Biochemist: The target is a glutaredoxin family protein from Actinomycetes.

Its sequence: MGLFARKRSAAAGPRITVIDRTGCHLCDQAVAVVDDVARRAGVDWERVDVDSSPELLHKYADLVPVVLVDGREIAHWTVTGKALTSALARGRSWRARYNI

The starting minibinder, 81 residues long: SDEEEELERRYYRKALRILRRRIDELIERGETDHDLIEYEVFRRIERMFERNGVRSMRMKRRIMKRGLREFKREIRRRFGQ

Here is the predicted structure of the unmutated complex.
């Protein structure tokens, strides 16, 4: 699989993380918003089960769904497409990539 | 210098067309958040670089820096600031 250690991105992980729980109605709604925005913005995202780690459970159990952008919580329980898109824009990621 | 300068001018022209068209599109949709407009514009320019195999970071940086100045000028013109 060779050497794709090329500097495609130092932050190789997805920009958006949804911390959710199976069977959570609000979580399904948040995922729908995230999927739509991420697809249109061309960014990767991931789901993480809050019950998969004691640390996540300790931090987020009563807050799911939690939406993180670039590792920072931007919303919990509900998220709007506007809030998510603004958070992606505030990430300054494109300016930083070009040292501007 | 030579061929690099011509190539840079060519891609800057493409970037400028993208910038102006995308700003128009977003404003017509009622978008007023300048940071979001900026993100959407420059994301699309990045995709143009990818489609055309533009890999030189020096060239891309110069185009983007110049594009950002033009973006700010256009936003000021369109929003009165």
């Amino acid at each position: 699989m060779g050497l794709f250690a090329r500097k495609r991105s130092a932050a190789a992980g997805p920009r958006i993380t949804v911390i959710d729980r199976t069977g959570c109605h609000l979580c399904d709604q948040a995922v729908a918003v995230v999927d739509d925005v991420a697809r249109r913005a061309g960014v990767d995202w991931e789901r993480v089960d809050v019950d998969s780690s004691p640390e996540l459970l300790h931090k987020y159990a009563d807050l799911v769904p939690v939406v993180l952008v670039d590792g920072r919580e931007i919303a919990h329980w509900t998220v709007t497409g506007k809030a998510l898109t603004s958070a992606l824009a505030r990430g300054r990621s494109w300016r930083a990539r070009y040292n501007i | 210098s030579d061929e690099e300068e011509e190539l840079e001018r060519r891609y800057y022209r493409k970037a400028l067309r993208i910038l102006r068209r995308r700003i128009d599109e977003l404003i017509e949709r009622g978008e007023t958040d300048h940071d979001l407009i900026e993100y959407e514009v420059f994301r699309r320019i990045e995709r143009m670089f990818e489609r055309n195999g533009v890999r030189s970071m020096r060239m891309k940086r110069r185009i983007m820096k110049r594009g950002l100045r033009e973006f700010k000028r256009e936003i000021r013109r369109r929003f009165g600031q």

Where is the site?

Structural biologist: It is a mostly helical surface, spanning target residues around V37 to V43 and K82 to I100. The starting binder has no reliable placement on the target. All structures and effects on binding here are computed estimates, plausible but unmeasured.

Biochemist: The first trial mutates the binder with E40->R. What happens?

Structural biologist: The modelled interface improves greatly, and this becomes the template, our best design so far. The binder now has a defined pose, its R40 hydrogen bonding to the backbone of target R40 and resting against target A41. A positive side chain probably suits the carbonyls at this helix end better than an acid does.

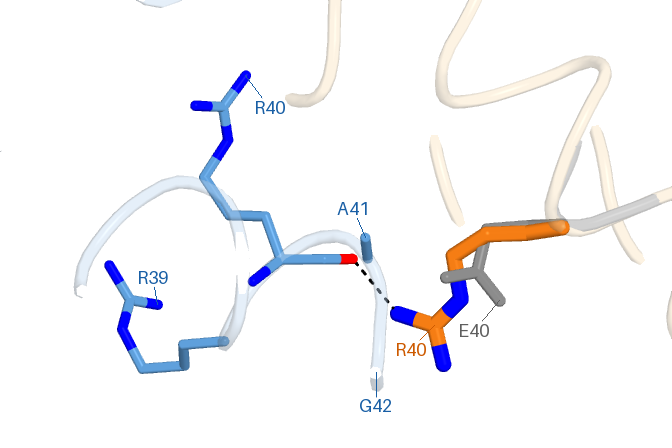
E40->R near target R40 and A41, with the old binder laid onto the new pose, the old side chain gray, the new orange and target residues blue. Each close-up shows one of several predicted models, with close polar atoms joined by dashes; only those that persist from model to model count as bonds in the text.

Biochemist: What about L36->I?

Structural biologist: It is predicted to be tolerated, without benefit, so the template stays. Isoleucine keeps leucine's contacts with target R40 and T85, though it loses A41.

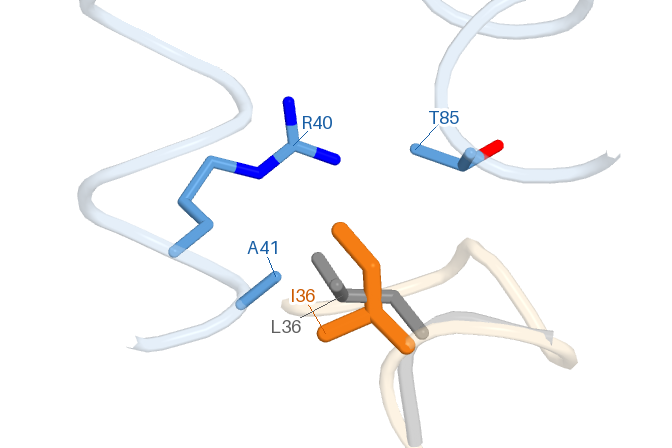
L36->I beside target R40, A41 and T85.

Biochemist: And D33->I, in a binder loop?

Structural biologist: That is predicted to be severely damaging. Aspartate forms a salt bridge with target K82 and a hydrogen bond with T85. Isoleucine can make neither, which may be why no reliable pose remains.

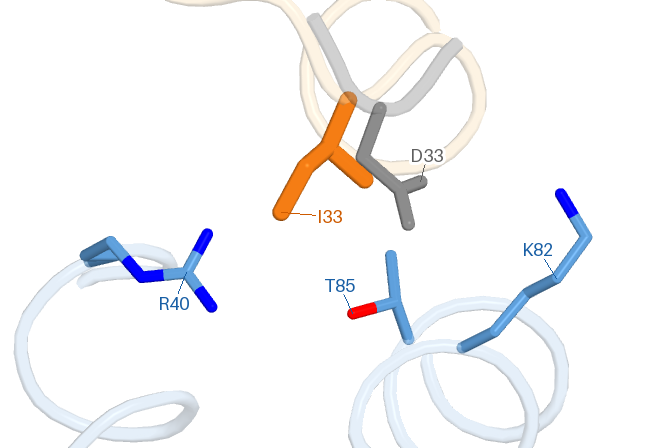
D33->I with target R40, K82 and T85.

Biochemist: How does Y39->L fare, in the binder's second helix?

Structural biologist: The modelled interface improves markedly, giving a new template. Tyrosine lies against target V43, whereas leucine only grazes target R15 and A41. Those contacts hardly explain the gain; perhaps the ring is too bulky here.

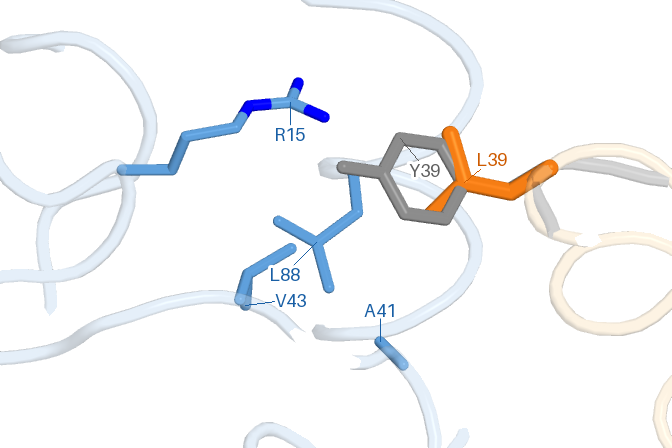
Y39->L among target R15, A41, V43 and L88.

Biochemist: What if L36->I returns, together with L39->I?

Structural biologist: The pair is predicted to be advantageous, and both enter the template. Binder I36 retains target R40, A41 and T85, while binder I39 now nestles against target L88 and A89. Binder R43 also gains a hydrogen bond to the backbone of target G42. Better nonpolar packing at 39 is a plausible reason, but neither mutation is tested alone on this template.

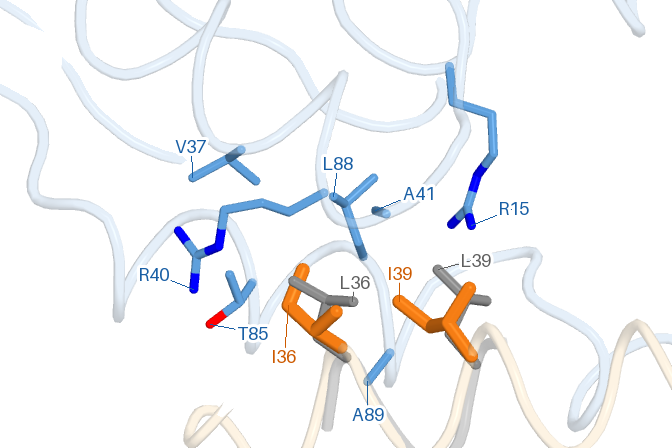
L36->I and L39->I facing target R40, A41, T85, L88 and A89.

Biochemist: Next, D35->Y with K72->A?

Structural biologist: The modelled interface deteriorates. Alanine removes a positive charge near target R95, seemingly a relief, but tyrosine gives up the salt bridge to target K82 while adding contact with S86. Binder D33 loses its bridge too. The two mutations' effects cannot be separated.

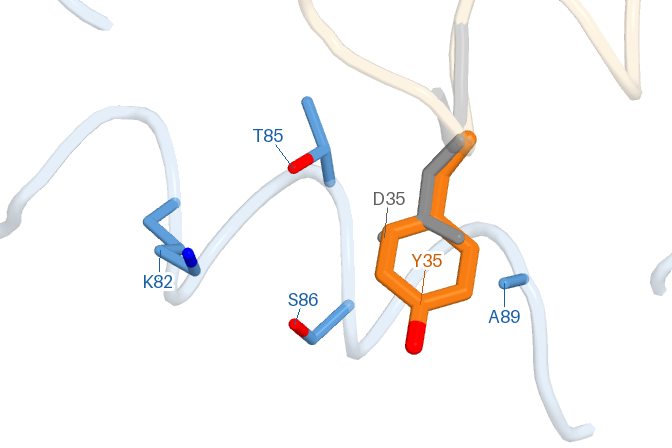
D35->Y beside target K82, T85, S86 and A89.

Biochemist: What does R40->Y do on the binder?

Structural biologist: It is predicted to be very damaging. The ring touches target A41 and G42, but arginine's hydrogen bond to the target backbone disappears, as do polar contacts from binder D33 and D35. Packing alone seems insufficient here.

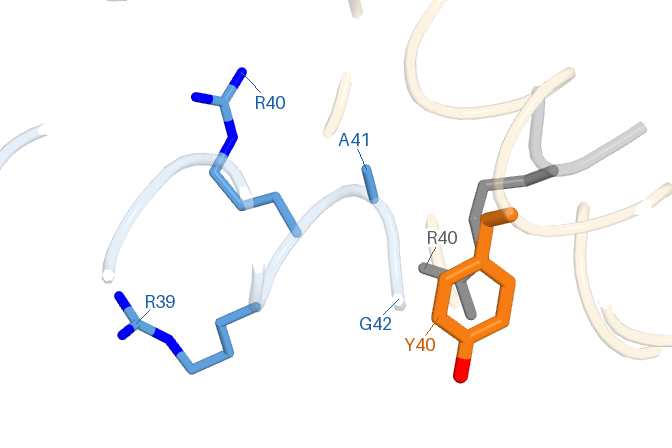
R40->Y against target R39, R40, A41 and G42.

Biochemist: And D2->S with I39->Y?

Structural biologist: The modelled interface deteriorates sharply. Binder position 2 has no stable target contact either way. At 39, tyrosine trades target L88 and A89 for A41 and V43, and binder R43 loses a hydrogen bond to the target backbone. Given the earlier gain from replacing it, tyrosine is the likelier cause.

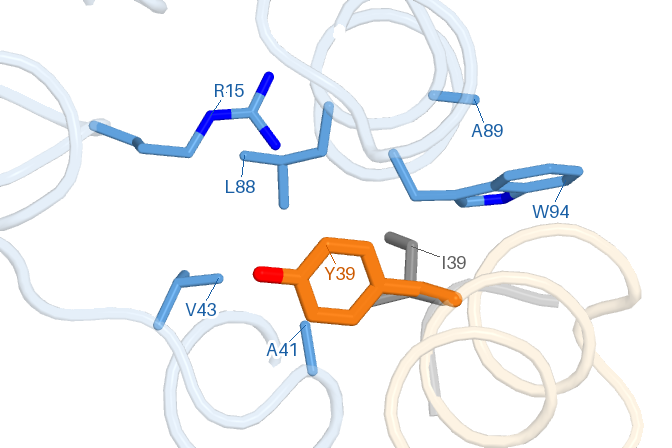
I39->Y among target A41, V43, L88 and A89.

Biochemist: Suppose the loop's charge is reversed by D33->K?

Structural biologist: That is predicted to be highly damaging. The pose shifts, with lysine pairing with target E46 in place of aspartate's contacts with K82 and T85. Binder E31 and D35 lose their salt bridges as well. Repulsion from target K82 may contribute.

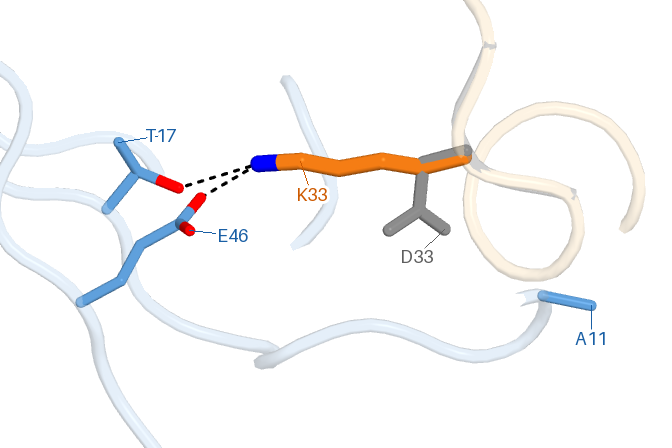
D33->K near target A11, T17 and E46, with the old binder laid onto the new pose.

Biochemist: What about K60->M, in the binder's third helix?

Structural biologist: The modelled interface holds about level, so the template keeps lysine. Either side chain leans on target Y98. Binder D33 and D35 both lose their bridges to target K82, suggesting that those bridges alone are not decisive.

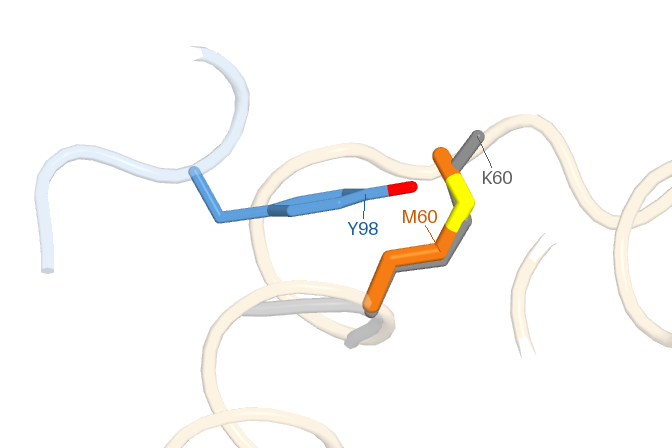
K60->M beside target Y98.

Biochemist: How does D35->E turn out?

Structural biologist: It is predicted to be strongly damaging. Glutamate keeps the bridge to target K82 and adds hydrogen bonds to S86, but leaves T85, while binder D33 loses its bridge. The longer chain may fit poorly, though the contacts don't explain so large a drop.

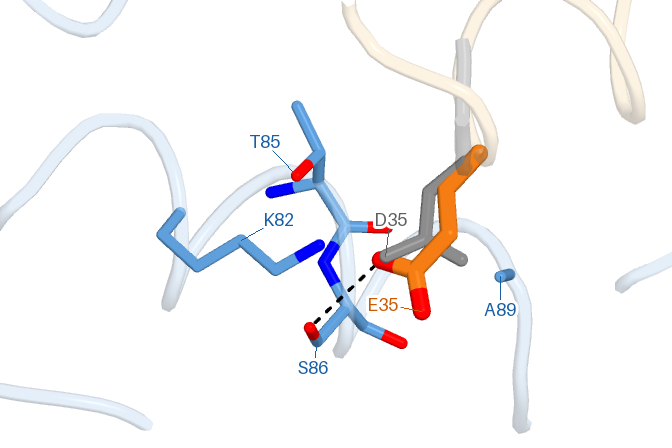
D35->E with target K82, T85, S86 and A89.

Biochemist: And E38->R, in the second helix?

Structural biologist: Here the modelled interface deteriorates. Glutamate hydrogen bonds to target W94 and pairs with R95. Arginine instead reaches the backbone of target I100 and sits near the positive R90. An acid apparently suits this basic neighbourhood better.

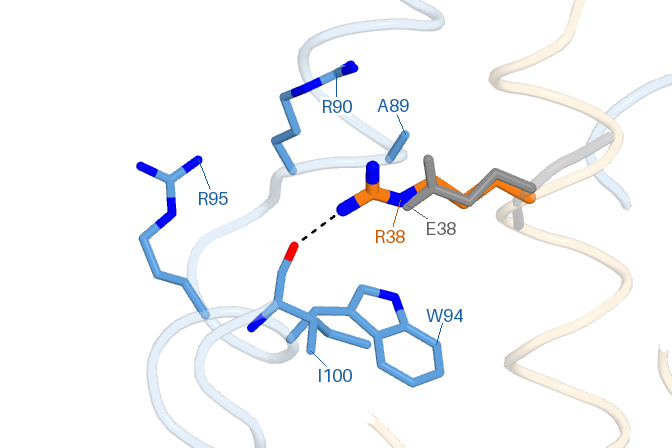
E38->R among target R90, W94, R95 and I100.

Biochemist: What follows from R40->K on the binder?

Structural biologist: Lysine is predicted to be tolerated, and the template is unchanged. It loses contact with target A41 but preserves the hydrogen bond to the backbone of target R40, so a long, positive donor seems to be what counts.

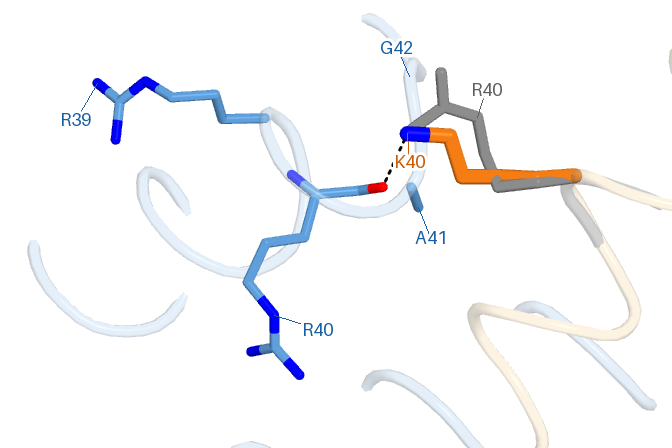
R40->K near target R39, R40, A41 and G42.

Biochemist: Now D35->M with F49->R?

Structural biologist: Together they are predicted to be severely damaging. The binder can no longer be placed reliably. In the template, D35 engages target K82, T85 and A89, while binder F49 only brushes target Y98. Losing the aspartate may matter more, but this trial cannot tell.

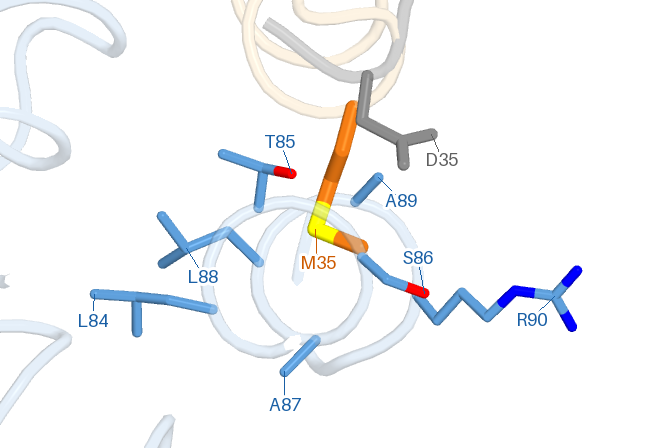
D35->M near target T85, S86 and A89, with the variant laid onto the earlier design's pose.

Biochemist: And I36->E with E38->R?

Structural biologist: The modelled interface deteriorates drastically, leaving no dependable pose. One mutation puts a charge where isoleucine meets target R40, A41 and T85; the other removes the partner of target W94 and R95. Since E38->R alone costs less, the glutamate at 36 probably adds to the harm.

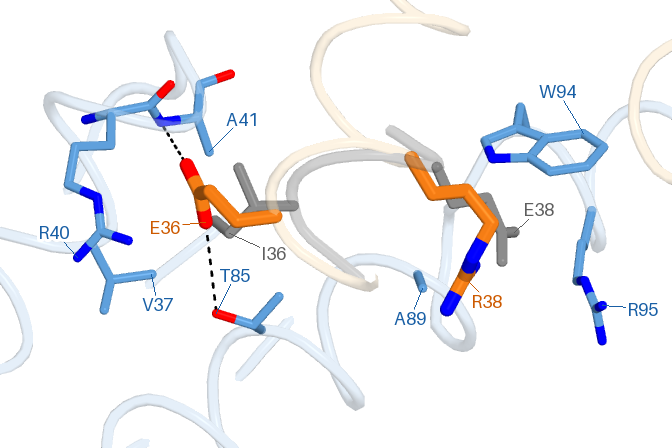
I36->E and E38->R with target R40, A41, T85, W94 and R95.

Biochemist: What does R61->W do in the third helix?

Structural biologist: It is predicted to be tolerated, but is not carried forward. Tryptophan keeps contact with target Y98 and adds I100, while arginine's hydrogen bond to the Y98 backbone goes and binder K65 leaves target I100. The changes may cancel.

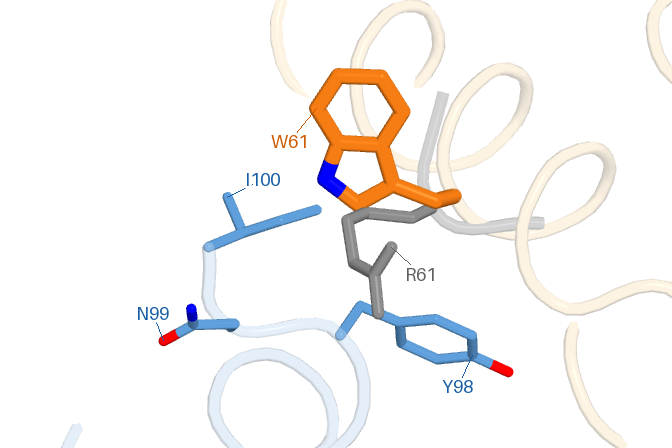
R61->W beside target Y98, N99 and I100.

Biochemist: And L68->Y, further along that helix?

Structural biologist: The modelled interface is about as good as before, so leucine stays. Tyrosine still lies against target W94 and R95, adding contact with I100 and a hydrogen bond to R95. Binder R61 loses its hydrogen bond to target Y98, possibly offsetting that.

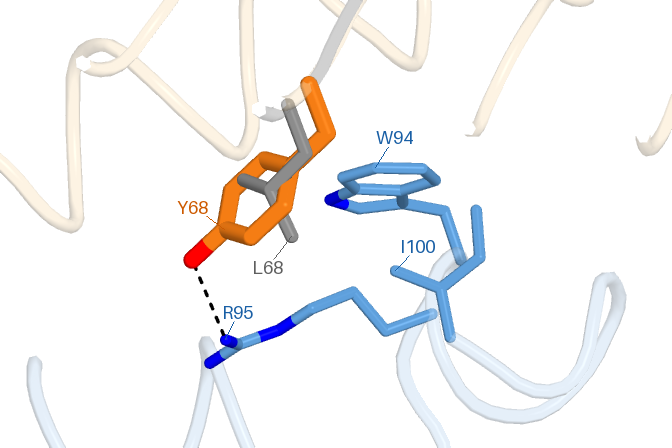
L68->Y against target W94, R95 and I100.

Biochemist: Which design is best overall?

Structural biologist: The template carrying L36->I, Y39->I and E40->R. Its interface is confidently predicted, a great improvement on the start.

Its sequence: SDEEEELERRYYRKALRILRRRIDELIERGETDHDIIEIRVFRRIERMFERNGVRSMRMKRRIMKRGLREFKREIRRRFGQ

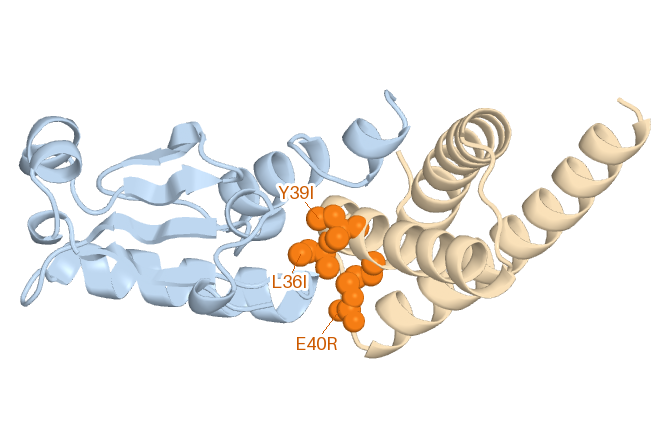
The final complex, with the target pale blue, the binder pale orange and side chains that differ from the start as orange spheres.

Biochemist: So what does this target want from a binder?

Structural biologist: The predictions favor aspartates at binder positions 33 and 35, facing target K82 and T85, and glutamate at 38, facing target W94 and R95. They favor aliphatic side chains at binder 36 and 39, with the isoleucine pair best, and arginine or lysine at 40 to reach the target backbone.

Binder F42, E46, M57, K60, R61, M64 and L68 cover target W94 and Y98. There, positions 60, 61 and 68 accept the large replacements tried, without predicted gain.

The predictions argue against tyrosine at binder 39 or 40, positive charge at 33 or 38, isoleucine at 33 and probably an acid at 36. At 35, even lengthening aspartate to glutamate is disfavored.